# A nanobody against a Coriobacteriaceae L,D-transpeptidase

A surface that mixes exposed aromatic rings with acidic side chains and open backbone poses a chemical problem: a binder must cover the rings without stranding polar groups away from water. This site on an L,D-transpeptidase from Coriobacteriaceae presented such a mixture, spread over a strand, several loops and short helical segments.

Target sequence: MGGRDWGAYVDIDISEQRVRYYDANDQLVWESGCITGNPNTGHDTPTGIYFINNKEQNVQLTGAKDPETGEPEYISYVDYWMSFIGGAVGLHDADWQASSSFNDPTAYTWTGSHGCVNLPPDKAAELFNIVQLNDCVIVHM

Starting nanobody (VHH): EVQLVESGGGLVQAGESLRLSCAASGSDLPIDYGGWYRQPPGKQREGVAAIWIAGTAGYAESVKGRFAISKANAKNTVYLQMNSLRPEDTAVYYCKVRIGRDNYWGQGTQVTVSS

Folding the sequences together gives this model.
Amino acid sequence: MGGRDWGAYVDIDISEQRVRYYDANDQLVWESGCITGNPNTGHDTPTGIYFINNKEQNVQLTGAKDPETGEPEYISYVDYWMSFIGGAVGLHDADWQASSSFNDPTAYTWTGSHGCVNLPPDKAAELFNIVQLNDCVIVHM
Amino acid sequence: EVQLVESGGGLVQAGESLRLSCAASGSDLPIDYGGWYRQPPGKQREGVAAIWIAGTAGYAESVKGRFAISKANAKNTVYLQMNSLRPEDTAVYYCKVRIGRDNYWGQGTQVTVSS
Repeated sequence: MGGRDWGAYVDIDISEQRVRYYDANDQLVWESGCITGNPNTGHDTPTGIYFINNKEQNVQLTGAKDPETGEPEYISYVDYWMSFIGGAVGLHDADWQASSSFNDPTAYTWTGSHGCVNLPPDKAAELFNIVQLNDCVIVHM
Repeated sequence: EVQLVESGGGLVQAGESLRLSCAASGSDLPIDYGGWYRQPPGKQREGVAAIWIAGTAGYAESVKGRFAISKANAKNTVYLQMNSLRPEDTAVYYCKVRIGRDNYWGQGTQVTVSS
């Protein structure tokens, strides 16, 4: 195979607001609409090449706390967590967002996350069952 | 059990303002995420504005500068202030809120803007 023989990988296309999973033979085996970080609030999902470093179920995600009030920026309960930038950025289900928003490539400009790649709940469950630790994650425009 | 009460819709002239409210009762937990959506006649439902627990807000391009989403934590209520209304803002408006681990949709409220 060509110069990118990394095995299976997750492709996150910010411009399209779509995520695709390719197996080790470069065959598309899963895809979904997504909602990435909101650039209009300064929460752009960082572009780059990363690797899945954790998978966890039933996680409460808590944003940075205001140092004066102690109040978190956000609180989100998710069923499936697949991180690729430390413990701060990952893919996860987002049942608080309307299902139609995952088919609108502009949704991230108004309801975008604080950096994570949000997925419909059923698609997040599917990805969780196929993605492996150390799979490559490619985030691009 | 949580109940949502949407209010504030109605018939107005172009250029006027309305304020929609979405009040949650039946839980001591705060609203973690609130959103307003609208369904114009004959069209698909579309997003309007969203607000997170600490008050960060986002707006669809078509309403930026005219609409403001806010919330009153003490009342577990999300608001949509709609200024400079246009006939194309005519739609059924729905709130959606997340409280704890559960999501709730309002029943919808009609907003009609005549020219």

All structures and binding effects described here were computed, and only experiments could confirm them. Residues are numbered sequentially along each chain, without an antibody numbering scheme. Each variant was made from, and compared with, the best design so far, called the template.

## CDR3 and the tip of CDR2

The first swap, R98I, replaced a CDR3 arginine that formed a salt bridge with target Asp95, hydrogen-bonded to the backbone of target Tyr77 and lay against target Trp96. Predicted affinity fell sharply. No reliable complex could be modelled, but a short, branched hydrocarbon presumably could supply neither the reach nor the polar tip of arginine.

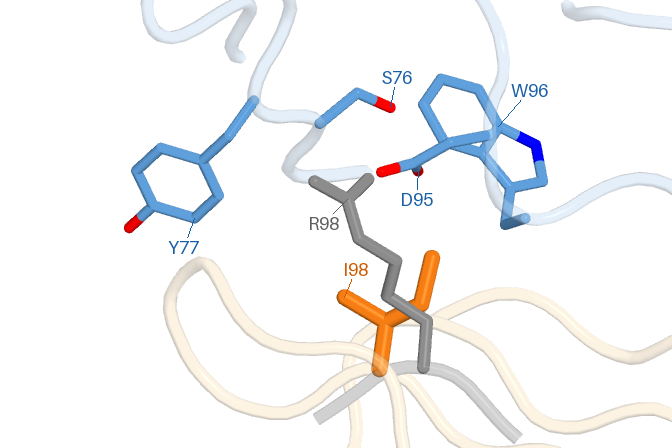
R98I is shown with target Tyr77, Asp95 and Trp96, with the old side chain gray, the new one orange and target residues blue. Here and below, any dashes link polar atoms that lie close in one sampled model; the text goes by what most predictions agree on, which may be fewer bonds.

In CDR2, A54N put an amide in place of a methyl group that rested on target Glu73. The swap was predicted to be neutral, and the template kept alanine. Asn54 still touched Glu73, while binder Thr56 lost its contact with target Thr41. The amide appeared to be accommodated without finding a new partner.

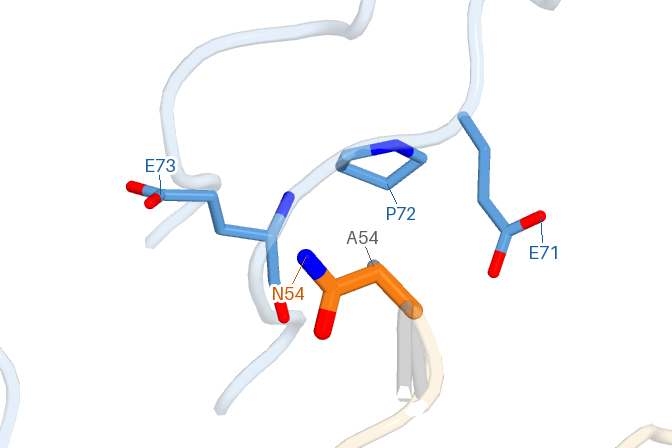
A54N is shown beside target Glu71, Pro72 and Glu73.

N103F exchanged a CDR3 asparagine that hydrogen-bonded to both the side chain and backbone of target Asp95 and also touched target Trp96. This variant ranked far lower, and its placement on the target was uncertain. Phenylalanine cannot make those hydrogen bonds, and their loss probably outweighed anything a ring could offer near Trp96.

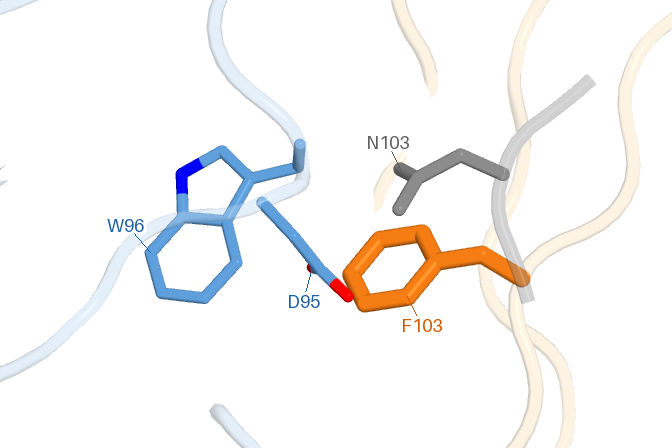
N103F is shown with target Asp95 and Trp96.

With A54V, the binder alanine against target Glu73 became a branched hydrophobic residue. The result was a predicted loss. Val54 met the same glutamate and gained no other partner, so extra hydrocarbon beside a charged group may have carried a cost with little return.

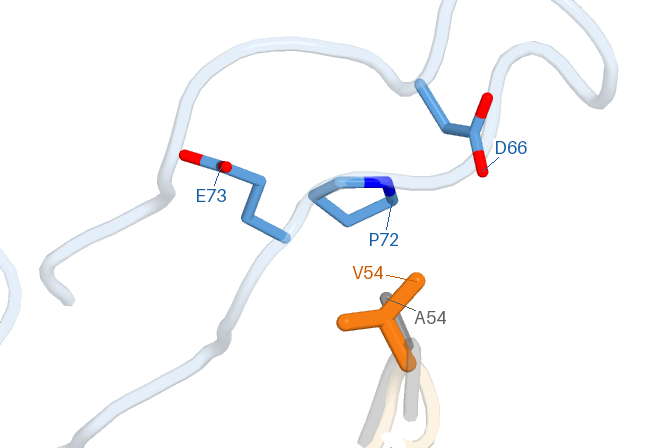
A54V is shown near target Asp66, Pro72 and Glu73.

## CDR1 and CDR2 around the target strand

D32N/Y33H/I53Y changed two loops at once. In CDR1, Asp32 had grazed target Ile75, while Tyr33 had leaned on target Trp96 and hydrogen-bonded to target Thr111. In CDR2, Ile53 had contacted target Tyr74. Predicted affinity rose, and this variant became the template.

Asn32 now sat against Ile75, and His33 kept the Trp96 contact without the bond to Thr111. Tyr53 spread across target Glu71, Pro72, Tyr74 and Ile75. Nearby, binder Ala54 gained a backbone-to-backbone hydrogen bond with target Glu73, and binder Trp52 reached target Ser113. Broader coverage of the strand and its preceding loop was a plausible cause, although no single swap could be given the credit.

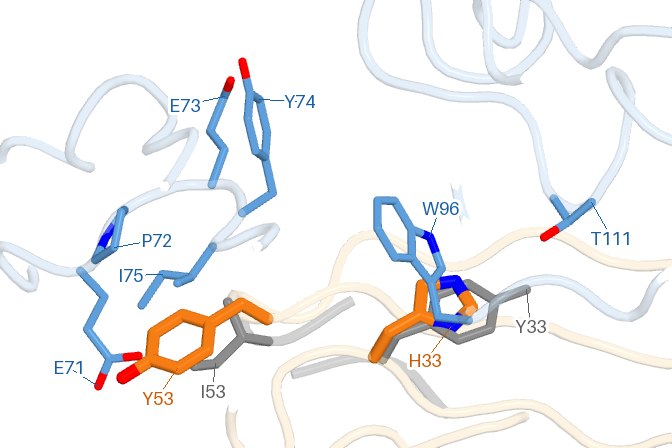
I53Y and Y33H are shown with target Glu71 through Ile75, Trp96 and Thr111.

T56N altered the CDR2 threonine that lay against target Thr41. It was predicted to be deleterious. Asn56 left Thr41 and only brushed target Glu73 and His114, although binder Lys96 gained a hydrogen bond to the backbone of target Gln97. The amide probably fitted this spot less well than threonine.

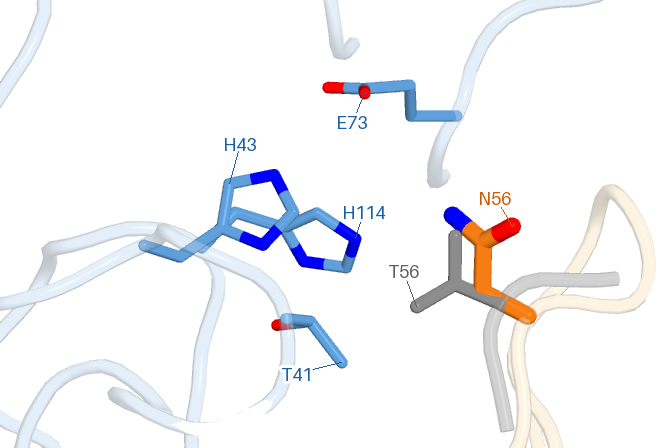
T56N is shown among target Thr41, His43, Glu73 and His114.

W52Y/Y53D/A54L replaced three consecutive CDR2 residues. Trp52 had touched target Tyr74, Trp96, Ser113 and His114 and hydrogen-bonded to the backbone of target Gly112. Tyr53 had covered the target patch around Pro72 and Tyr74, and Ala54 had paired with the backbone of target Glu73. A large predicted loss followed, with no dependable model of the complex. Shrinking the indole and bringing aspartate near two target glutamates could both have hurt, but their effects were not separable from that of leucine.

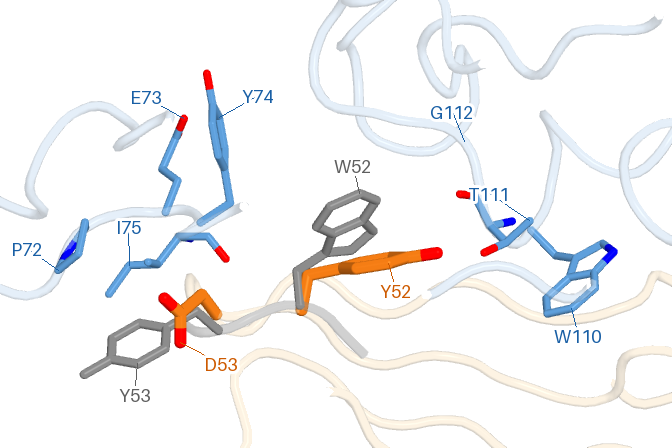
W52Y and Y53D are shown with the variant laid onto the template's pose, near target Pro72 through Ile75 and Trp110 through Gly112.

Farther along CDR2, Y59Q removed a ring that only skimmed target Thr109 and Trp110. Predicted affinity was essentially unchanged, and tyrosine stayed in the template. Gln59 remained in marginal contact with Trp110, while binder Trp52 settled against target Gly112. Position 59 seemed too peripheral for this swap to matter.

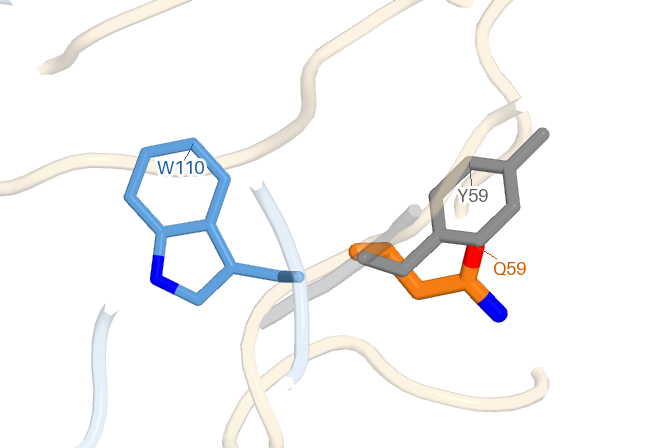
Y59Q is shown beside target Trp110.

T56I kept the branching of the binder threonine next to target Thr41 but replaced its hydroxyl with a larger hydrocarbon group. The variant ranked lower. Ile56 preserved the Thr41 contact, and binder Lys96 again bonded to the backbone of target Gln97, so the contacts did not explain the loss. Together with T56N, this suggested that the site preferred threonine's particular combination of size and polarity.

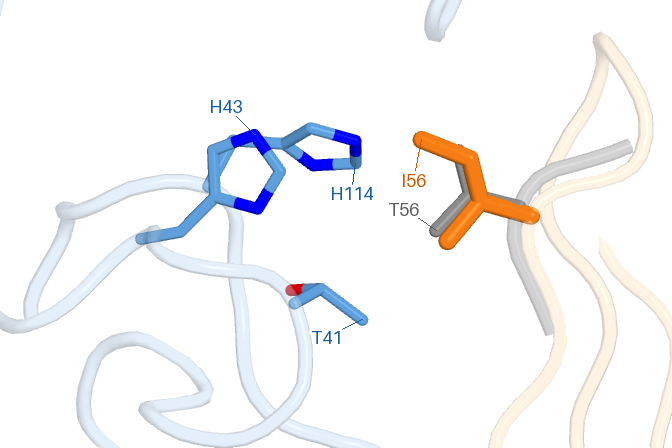
T56I is shown with target Thr41, His43 and His114.

Y53N placed a small amide where the binder's tyrosine had spanned target Glu71, Pro72, Tyr74 and Ile75. Predicted affinity dropped steeply, and no trustworthy binding geometry emerged. This single swap showed that the template depended on Tyr53, probably because asparagine could not cover the same broad surface.

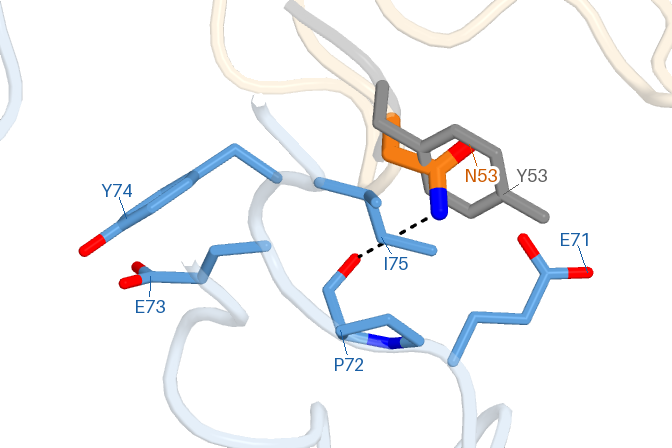
Y53N is shown against target Glu71 through Ile75.

A54L was then tested alone, at the binder alanine that touched target Glu73 and shared a backbone hydrogen bond with it. The swap was predicted to be deleterious. Leu54 kept both interactions and added contacts with target Glu71 and Pro72, so more contact did not mean a better design. As with valine, hydrophobic bulk may have interfered with the hydration of this acidic loop.

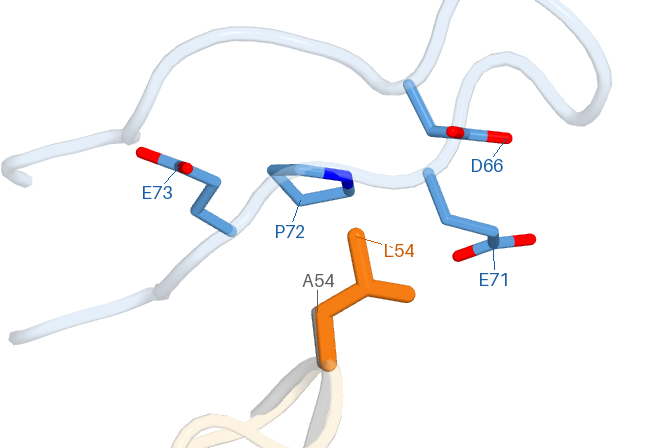
A54L is shown near target Asp66, Glu71, Pro72 and Glu73.

## CDR3 and the flank of CDR2

R98K kept the positive charge of the binder arginine that engaged target Asp95, Trp96 and the Tyr77 backbone. It brought a predicted gain and was carried into the template. Lys98 retained the salt bridge and the Trp96 contact but gave up the bond to Tyr77. Elsewhere, binder Tyr37 and Lys96 gained hydrogen bonds to the target backbone at Ala98 and Gln97, respectively. The slimmer side chain may have let neighbouring parts of the interface settle while still supplying a polar tip.

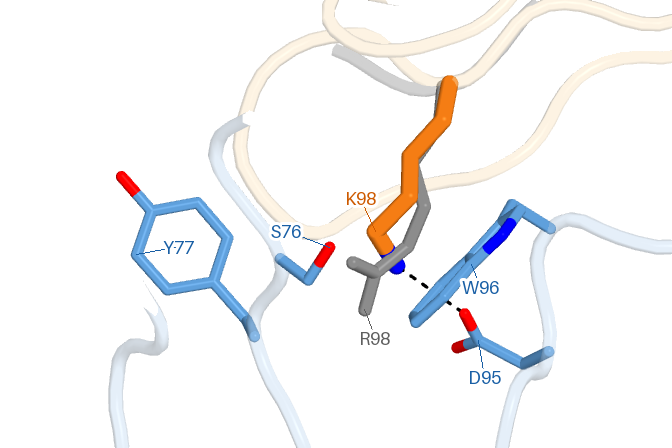
R98K is shown with target Ser76, Tyr77, Asp95 and Trp96.

Y53G/G58Y/Y59G redistributed the rings of CDR2. In this template, Tyr53 lay on target Pro72, Tyr74 and Ile75, Gly58 grazed target Trp110, and Tyr59 skimmed target Thr109 and Trp110. The variant ranked far lower and could not be placed reliably. Removing Tyr53 was a likely contributor, given Y53N, though the other two swaps could also have disturbed the loop.

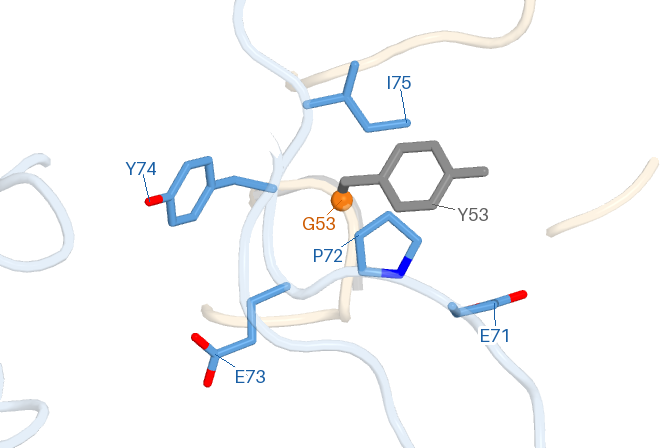
Y53G is shown with the variant laid onto the template's pose, beside target Glu71 through Ile75.

W52S/G58A/K96E involved both CDR2 and CDR3. Trp52 had nestled among target Tyr74, Trp96, Ser113 and His114, and Gly58 had lain at the edge of target Trp110. Lys96 had touched Trp96 and bonded to the target backbone at Asp95 and Gln97. The combination was predicted to be strongly deleterious, and it yielded no convincing complex. Serine probably left a gap, and glutamate would bring negative charge near Asp95 while being unable to donate lysine's hydrogen bonds. The individual costs remained unknown.

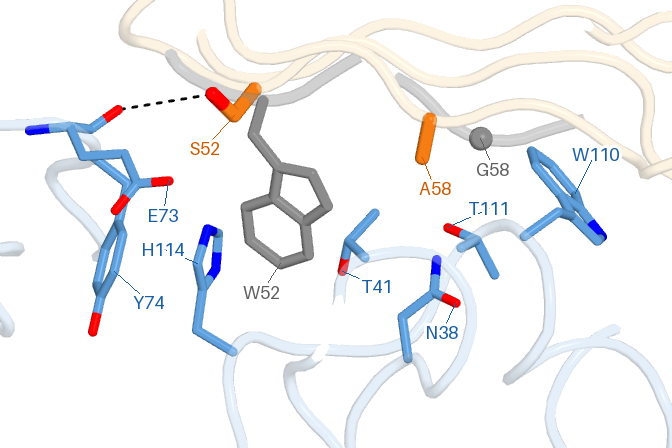
W52S and G58A are shown with target residues including Thr41, Tyr74, Trp110 and His114.

## CDR3 between target Tyr77 and Trp96

K98Y substituted a neutral phenol for the binder lysine that paired with target Asp95 and rested on target Trp96. This variant ranked higher and became the template. Tyr98 lost the salt bridge, but it contacted target Ser76 and Trp96 and restored the hydrogen bond to the backbone of target Tyr77. Binder Arg101 also gained a salt bridge with target Asp79. Charge at position 98 was evidently dispensable, and a ring ending in a hydroxyl may have combined packing with polar reach.

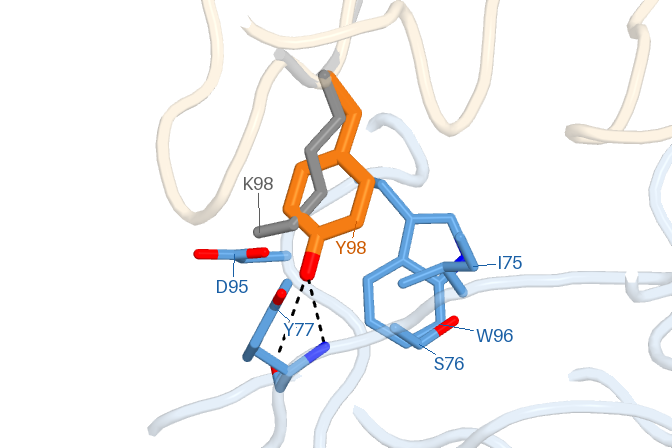
K98Y is shown with target Ile75, Ser76, Tyr77, Asp95 and Trp96.

Y98W enlarged the binder ring that sat against target Ser76 and Trp96 and bonded to the Tyr77 backbone. The predicted loss was large, and the bound arrangement was left unresolved. An indole is wider than a phenol and carries its hydrogen-bond donor at a different place, so it probably matched neither the space nor the backbone partner.

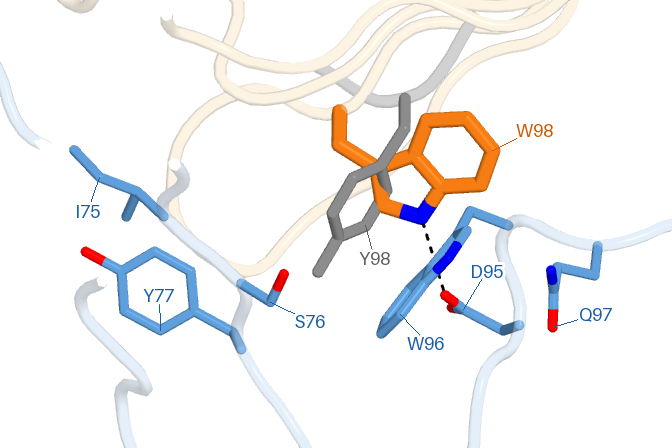
Y98W is shown among target Ile75 through Tyr77 and Asp95 through Gln97.

Y98F removed only the hydroxyl from that same tyrosine, the group able to bond to the backbone of target Tyr77. Predicted affinity fell a long way. Phe98 touched target Tyr77 and Trp96 but lacked the hydrogen bond and the Ser76 contact. Binder Asn103 regained contact with Trp96, while binder Arg101 lost its salt bridge to target Asp79. The hydroxyl therefore seemed to help position CDR3, consistent with arginine and lysine also being tolerated here when isoleucine was not.

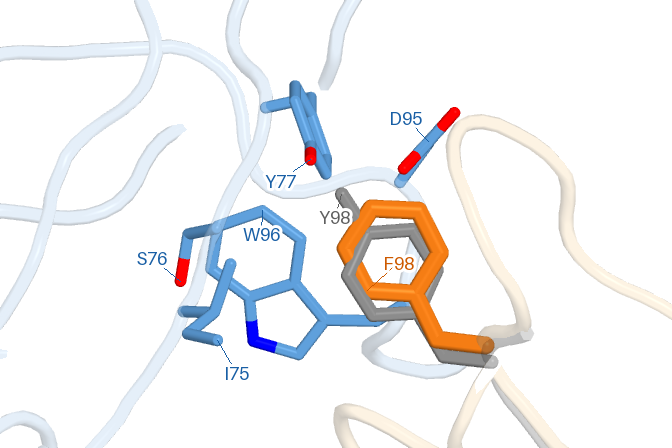
Y98F is shown with target Ile75, Ser76, Tyr77, Asp95 and Trp96.

## The interface as a whole

The best design carried D32N/Y33H/I53Y/R98Y. It ranked far higher than the starting nanobody, and its interface was predicted with confidence.

Final sequence: EVQLVESGGGLVQAGESLRLSCAASGSDLPINHGGWYRQPPGKQREGVAAIWYAGTAGYAESVKGRFAISKANAKNTVYLQMNSLRPEDTAVYYCKVYIGRDNYWGQGTQVTVSS

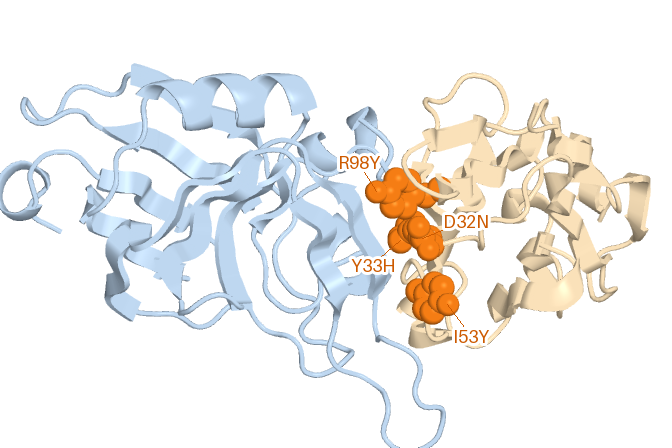
The final complex is shown with the target pale blue, the binder pale orange and side chains that differ from the start as orange spheres.

Around target Asp95 and Trp96, the predictions favored side chains that combined packing with hydrogen bonding. Binder position 98 did best with a long side chain ending in a polar group, tyrosine above all. Asn103 bonded to Asp95, and Lys96 held the target backbone on either side of Trp96. Binder His33 also covered Trp96, Arg101 paired with target Asp79, and the untested framework residues Tyr37 and Trp105 lay on target Ala98.

Along CDR2, the predictions favored a broad tyrosine ring at 53, alanine or the polar asparagine at 54, and threonine at 56, while position 59 tolerated glutamine. Trp52 appeared central, although it was only ever replaced alongside other swaps. The modelled results argued against isoleucine, phenylalanine or tryptophan at 98, phenylalanine at 103, small residues at 53, and added hydrophobic bulk at 54 beside the target's acidic loop.